The target is elongation factor P hydroxylase.

Target sequence: MNARFLEKTFHDVFFSAYNTVLKGGFEEPFYLAQDPQGISQIQYRYDYPSSALHEVSHWCVAGPQRRQQDDFGYWYAEDGRSLEQQKEFEKFEVQPQAYECLLHWSCGMRFDVSVDNLALPDYDASPFRNAVLQRALELIENGIPERVLAYATALYVNHYQAPAASLLSHLRECHENYCR

Starting minibinder: SGMYDNELYDLYVDLSMLIYEIEKNGGDPEIVEELKEMIKQLADVKGGDDEEAKKAIKKAKKLIEKVRSQ

Structure prediction before any mutation:
């Protein structure tokens, strides 16, 4: 997967309506609410496609007020989360990582969950992974939110050269294959 | 059922950023514990009863306002 494909598709879908660009080449992810030209930037790590989609997925959860603020991603503890804090983190991360799952499958990428906790190196992510996959299925069956659906559709059409109408059946097949 | 999930997520991020800033600046550990308890309350209502989520949201916004005014 080419990160420039993700950037071009993102700009085609969102630049006009959201004044926002997806931009790589950074050591660390960052959401810049307003650059010197007044444009919002979703900054992802280097040229990594998974970093780009991870940041876009969190942007898709963010409401209008949050999108007006710079965001360093401070929802994790700097010294690592305790087990209790990790379970709390995971309850809130199910939604954005379910979005990320759908976006990965829309452009032919493999998906697995991100735990991001150095304090728990032997942590069993299976319950979290199962919750994310169940949420992804619920979204496929019950409705995908507008920004996620728009980007997933554009990624799918551009990557697979397929009709937009076949997106949901494609995502169901990906989910079935993952859970097999 | 889940009507407030995005707002709950936004408040979780706000509380987490406040905790980070306070700990970074050597602030009051009692305030940090109060913020952590609020995160636990938000996590407990996420995906559940909308009326309980609404109460937790109001409580979280009030706490954030109080902490930011200090």
């Amino acid at each position: 997967m080419n990160a420039r494909f993700l950037e071009k598709t993102f700009h085609d879908v969102f630049f006009s309506a959201y004044n926002t660009v997806l931009k790589g080449g950074f050591e660390e992810p960052f959401y810049l609410a307003q650059d010197p030209q007044g444009i919002s930037q979703i900054q992802y790590r280097y040229d990594y496609p998974s970093s780009a989609l991870h940041e876009v997925s969190h942007w898709c959860v963010a409401g209008p007020q949050r999108r007006q603020q710079d965001d360093f991603g401070y929802w994790y503890a700097e010294d690592g989360r305790s087990l209790e804090q990790q379970k709390e983190f995971e309850k809130f991360e199910v939604q954005p990582q379910a979005y990320e799952c759908l976006l990965h499958w829309s452009c032919g990428m493999r998906f697995d969950v991100s735990v991001d906790n150095l304090a728990l190196p032997d942590y069993d992510a299976s319950p979290f992974r199962n919750a994310v996959l169940q949420r992804a299925l619920e979204l496929i069956e019950n409705g995908i939110p507008e920004r996620v659906l728009a980007y997933a559709t554009a990624l799918y059409v551009n990557h697979y050269q397929a009709p937009a109408a076949s997106l949901l059946s494609h995502l169901r097949e990906c989910h079935e294959n993952y859970c097999r | 059922s889940g009507m407030y999930d995005n707002e709950l997520y936004d408040l979780y991020v706000d509380l987490s950023m406040l905790i980070y800033e306070i700990e970074k600046n050597g602030g009051d550990p009692e305030i940090v514990e109060e913020l952590k308890e609020m995160i636990k309350q938000l996590a407990d209502v996420k995906g559940g009863d909308d009326e309980e989520a609404k109460k937790a949201i109001k409580k979280a916004k009030k706490l954030i306002e109080k902490v930011r005014s200090q």

All structures and binding effects here are computed predictions that only experiments could confirm.

Problem. What do L8Y and D10L together do to the starting binder?

Solution. Predicted affinity is far lower. In the binder's first helix, Leu8 only grazes target Phe92, while Asp10 forms a salt bridge and a backbone hydrogen bond with target Arg66. The new design cannot be placed reliably on the target, so contacts cannot show which substitution is responsible. The starting binder remains the current lead.

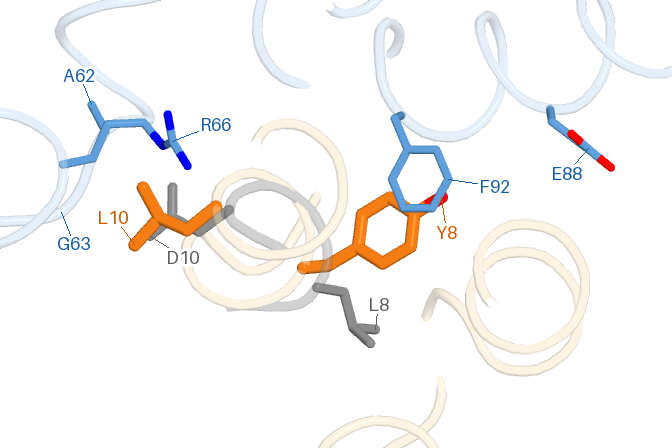
L8Y and D10L are laid onto the earlier pose near target Arg66 and Phe92, with old side chains gray, new ones orange and target residues blue. Each close-up shows one of several predicted models, with close polar atoms joined by dashes; the discussion ignores those that don't recur across predictions.

Problem. How does G2W, in the binder's opening loop, affect the complex?

Solution. It is predicted to stabilize it greatly, and this design becomes the current lead. Gly2 has no steady partner, whereas Trp2 lies against target Val94 and Arg135 and hydrogen bonds to Glu138. The large ring probably helps by extending the interface. Binder Asn6 also gains a hydrogen bond to target Tyr99, and binder Tyr9 to target His58 and Glu93.

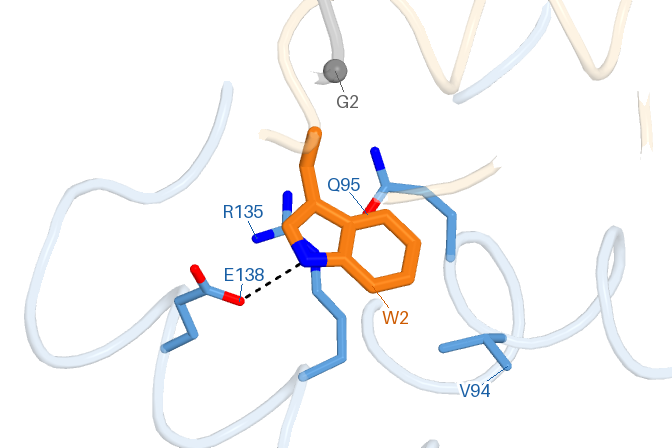
G2W is shown with target Val94, Arg135 and Glu138.

Problem. What follows from M17R in the first helix and K46V in the loop after the second?

Solution. Predicted affinity is higher, and both are carried forward. Binder Met17 rests on target Asp71, while Arg17 hydrogen bonds to target Gln69 and the Asp70 backbone and touches Trp75. Binder Val46 keeps the lysine's contact with target Phe92 and adds Lys91. Arginine plausibly suits the acidic target loop, and valine removes a positive charge near Lys91, but their contributions cannot be separated.

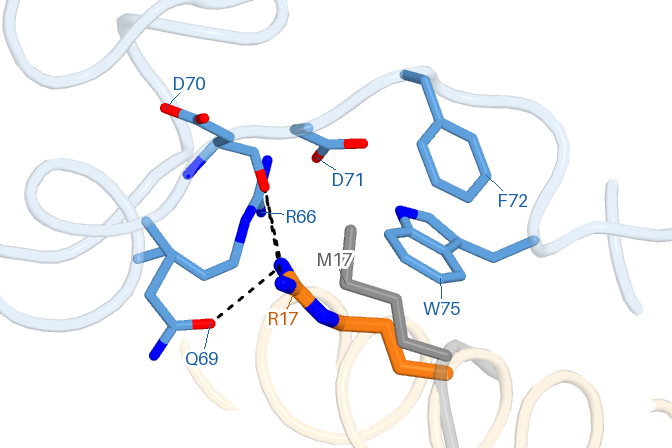
M17R appears beside target Gln69, Asp70, Asp71 and Trp75.

Problem. How does a design with I39F and K40R in the second helix fare?

Solution. The pair is predicted to be very harmful and is dropped. Binder Phe39 presses on target Glu88 and Phe92, which Ile39 only brushes. Binder Arg40 meets Glu88 but gives up the lysine's salt bridge to target Glu84, and binder Trp2 loses target Glu138. These polar losses may outweigh the added packing.

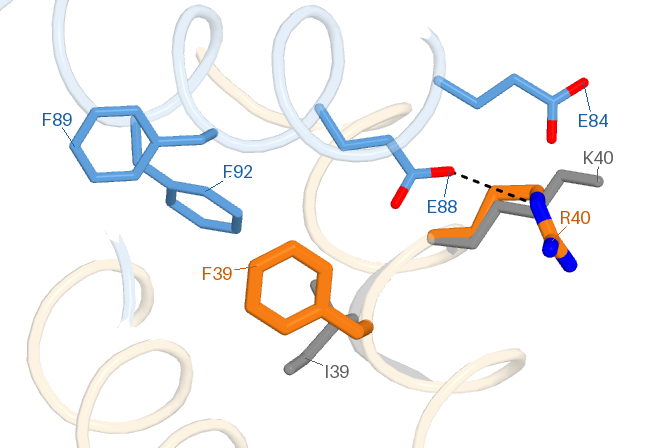
I39F and K40R are drawn with target Glu84, Glu88 and Phe92.

Problem. What is the effect of L42M, also in the second helix?

Solution. It is predicted to be helpful and joins the current lead. Both side chains sit against target Phe92, so that contact alone does not explain the gain, though flexible methionine may fit the ring better. Binder Ile39 now reaches Phe92 too, and binder Asp5 gains a salt bridge to target Arg135.

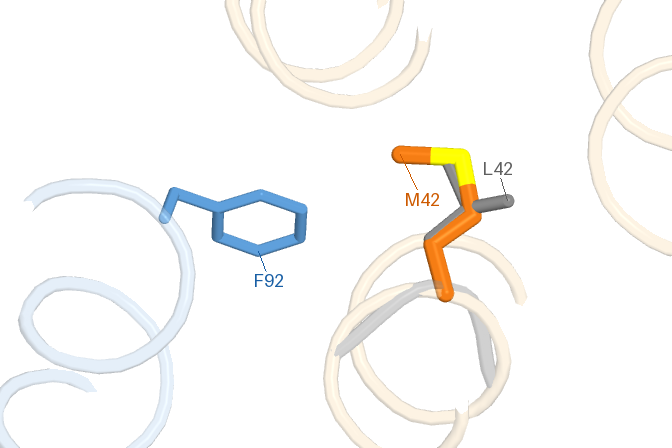
L42M is shown next to target Phe92.

Problem. What happens when V13D, R17I, I39R and M42V are combined?

Solution. Predicted affinity is much lower, so none is kept. The binder shifts: Asp13 loses the valine's packing on target Arg66, Ile17 loses the arginine's contacts with target Asp70 and Trp75, and Val42 scarcely reaches target Phe92. A new salt bridge from binder Arg39 to target Glu88 apparently cannot compensate.

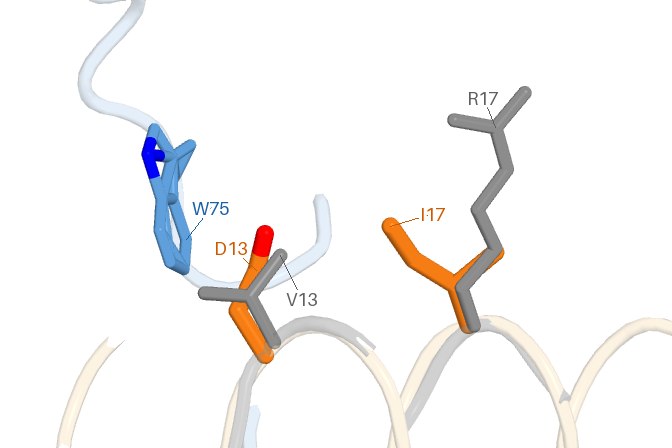
R17I and V13D appear near target Trp75, with the old binder laid onto the new pose.

Problem. How does the complex respond to Y9F, Y20N, I39V and M42F?

Solution. They are predicted to destabilize it severely, and the current lead stands. Binder Tyr9 nestles among target His58, Val61, Arg66, Phe92, Glu93 and Pro96, hydrogen bonding to His58 and Glu93. Without the hydroxyl, Phe9 retains only Val61. Binder position 20 moves from target Trp75 to Tyr76, and position 39 leaves Phe92 for those rings, while position 42 stays on Phe92. The lost hydrogen bonds are a plausible cause, but Y9F is not tested alone.

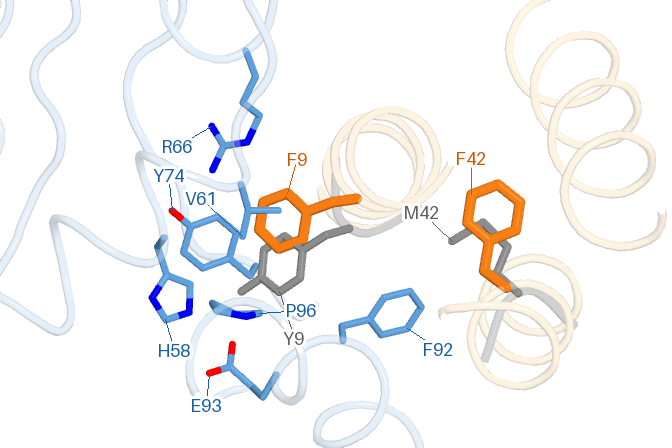
Y9F and M42F are drawn with target His58, Val61, Phe92 and Glu93.

Problem. What do D10E and Y12H do in the first helix?

Solution. Predicted affinity is lower, and both are discarded. Binder Glu10 keeps the hydrogen bond to the target Gly63 backbone but lacks the aspartate's salt bridge to Arg66. Binder Tyr12 contacts target Tyr76, Phe89 and Phe92, whereas the smaller His12 reaches only Phe92. Binder Tyr9 also loses its hydrogen bonds. Any of these losses could contribute.

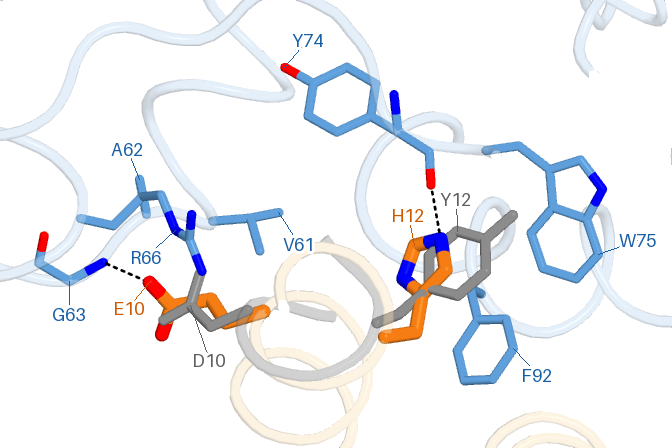
D10E and Y12H are shown with target Gly63, Arg66 and Phe92.

Problem. How does V13F, midway along the first helix, compare with the current lead?

Solution. It is predicted to be very harmful and is not kept. Binder Val13 lies against target Arg66, and Phe13 adds Asp71 and Trp75. However, binder Trp2 loses target Leu139, and binder Asp5 loses target Gln95 and Arg135. Accommodating the ring may disturb the start of the helix.

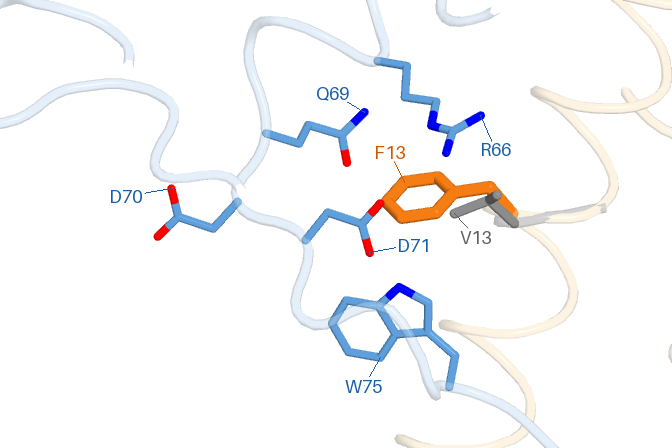
V13F appears among target Arg66, Asp71 and Trp75.

Problem. What does M42V do on its own?

Solution. It is predicted to destabilize the complex, so Met42 stays. Valine still touches target Phe92, but binder Ile39 loses that ring and binder Trp2 loses target Leu139. Since leucine also trails methionine here, a long, unbranched side chain seems to fit best.

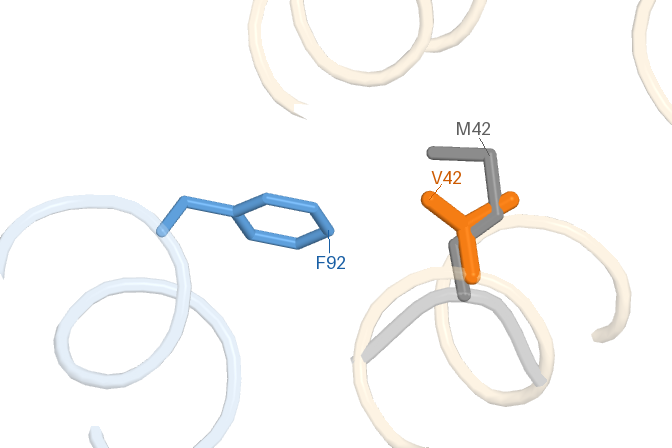
M42V is drawn beside target Phe92.

Problem. What results from D5A, Y9H, S16L and E21Q, all in the first helix?

Solution. Predicted affinity is higher, making this design the current lead. Binder His9 packs against target Val61, Phe92 and Pro96 and hydrogen bonds to Arg66 and Glu93, suggesting that another polar ring can fill the tyrosine's role. Binder Ala5 keeps target Gln95 but gives up the Arg135 salt bridge. Binder Leu16 touches target Tyr76, where serine also touches Trp75, and position 21 has no steady contact either way. No single substitution can be credited.

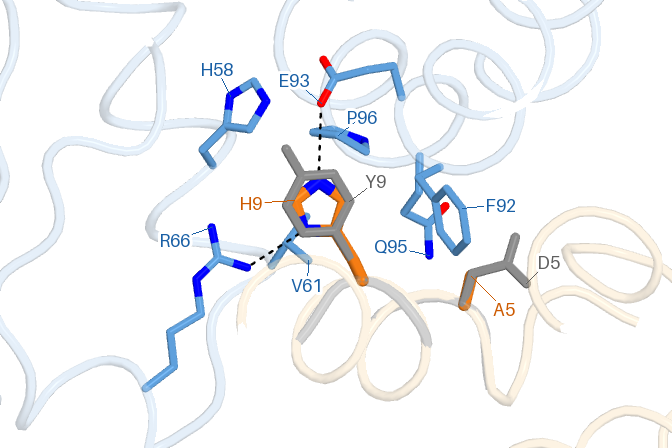
Y9H and D5A are shown with target Arg66, Phe92, Glu93 and Gln95.

Problem. How does L8M affect the current lead?

Solution. Predicted affinity is about the same, and Leu8 stays. Either side chain only skims target Phe92, which suggests a peripheral position.

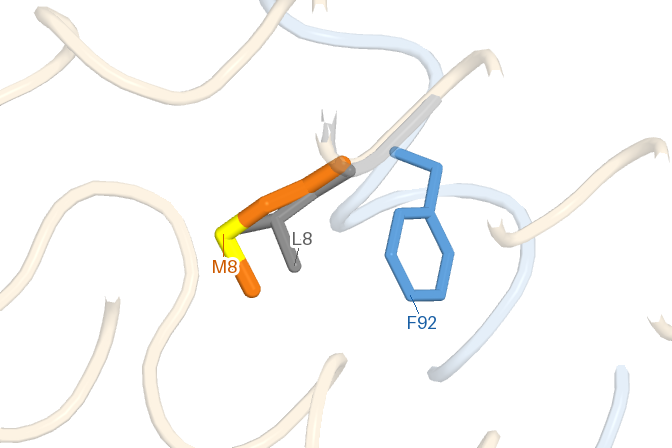
L8M appears near target Phe92.

Problem. What does D10L do by itself?

Solution. It is predicted to be harmless but brings no gain, so Asp10 stays. Leucine gives up the salt bridge to target Arg66 and the hydrogen bond to Gly63, but packing along target Val61, Ala62 and Arg66 may compensate. This casts suspicion on L8Y in the first design, although the binder has since changed elsewhere.

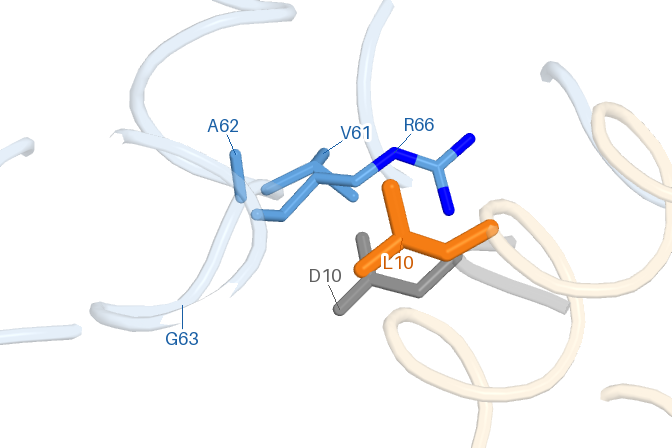
D10L is drawn with target Val61, Ala62, Gly63 and Arg66.

Problem. What about D10N at the same position?

Solution. Predicted affinity is essentially unchanged, and the current lead holds. Binder Asn10 replaces the salt bridge to target Arg66 with a hydrogen bond and also bonds to the target backbone at Val61 and Gly63. A negative charge therefore seems dispensable here.

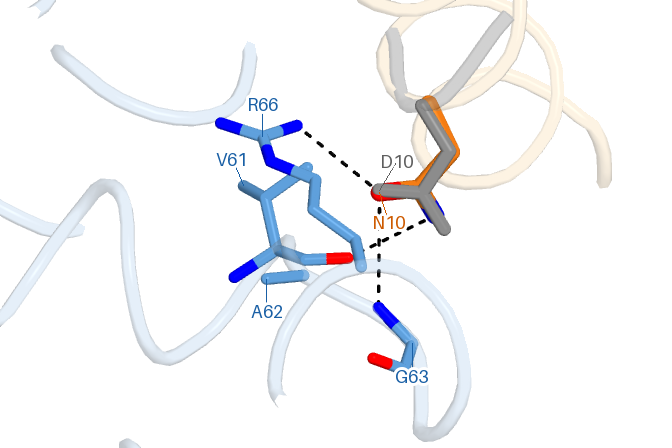
D10N is shown beside target Val61, Gly63 and Arg66.

Problem. What is the effect of L8E?

Solution. It is predicted to be harmless, though it is not adopted. Like leucine, binder Glu8 hardly reaches target Phe92, which is probably why a charge is tolerated.

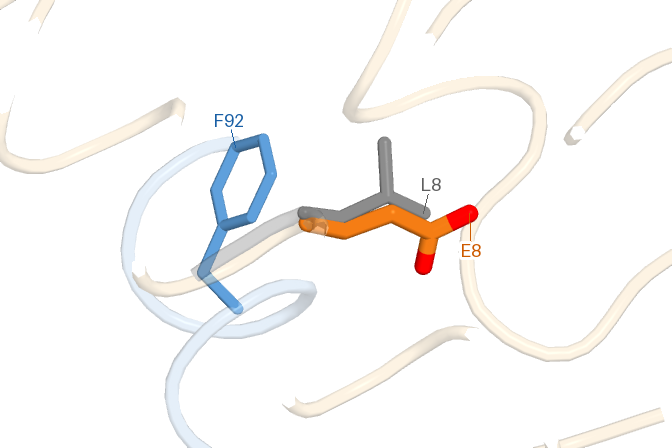
L8E is drawn near target Phe92.

Problem. How does a design with N6T and V13W fare?

Solution. Its predicted affinity is lower, and neither substitution is kept. Binder Thr6 bonds to the target Val61 backbone but lacks the asparagine's hydrogen bonds to target Gln95 and Tyr99. Binder Trp13 spreads beyond target Arg66 to Gly73, Tyr74 and Trp75, while binder His9 and Arg17 lose their bonds to target Glu93 and Asp70, respectively. As with phenylalanine, bulk here may cost contacts elsewhere, though N6T could also be responsible.

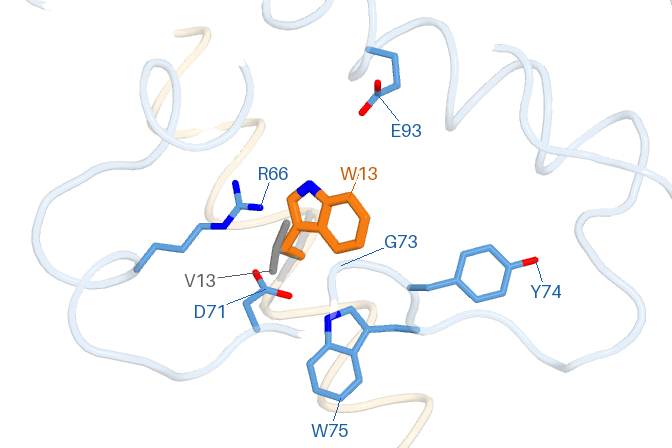
V13W appears among target Arg66, Gly73, Tyr74 and Trp75.

The best design carries G2W, D5A, Y9H, S16L, M17R, E21Q, L42M and K46V. Its interface is confidently modelled, and its predicted affinity is far higher than the starting binder's.

Final sequence: SWMYANELHDLYVDLLRLIYQIEKNGGDPEIVEELKEMIKQMADVVGGDDEEAKKAIKKAKKLIEKVRSQ

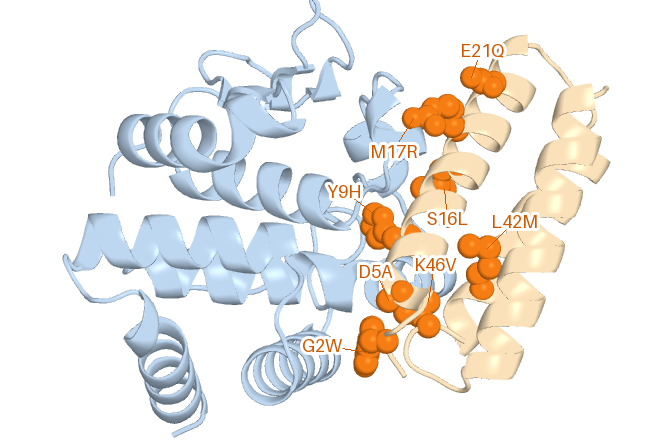
The final complex has the target in pale blue and the binder in pale orange, with side chains that differ from the start as orange spheres.

Against this target, the predictions favor tryptophan at binder position 2, beside target Val94 and Arg135, and methionine at 42, against target Phe92. Each is supported by a single substitution. Combined substitutions suggest, less directly, a hydrogen-bonding ring at 9 for target Glu93, asparagine at 6 for target Gln95 and Tyr99, and arginine at 17 for target Gln69 and Asp70. Binder Tyr12, Ala43 and Val46 complete the packing around Phe92, and binder Lys40 pairs with target Glu84. Position 8 tolerates methionine or glutamate, and position 10 leucine or asparagine. The predictions disfavor valine at 42 and bulky rings at 13, where compact valine fares best.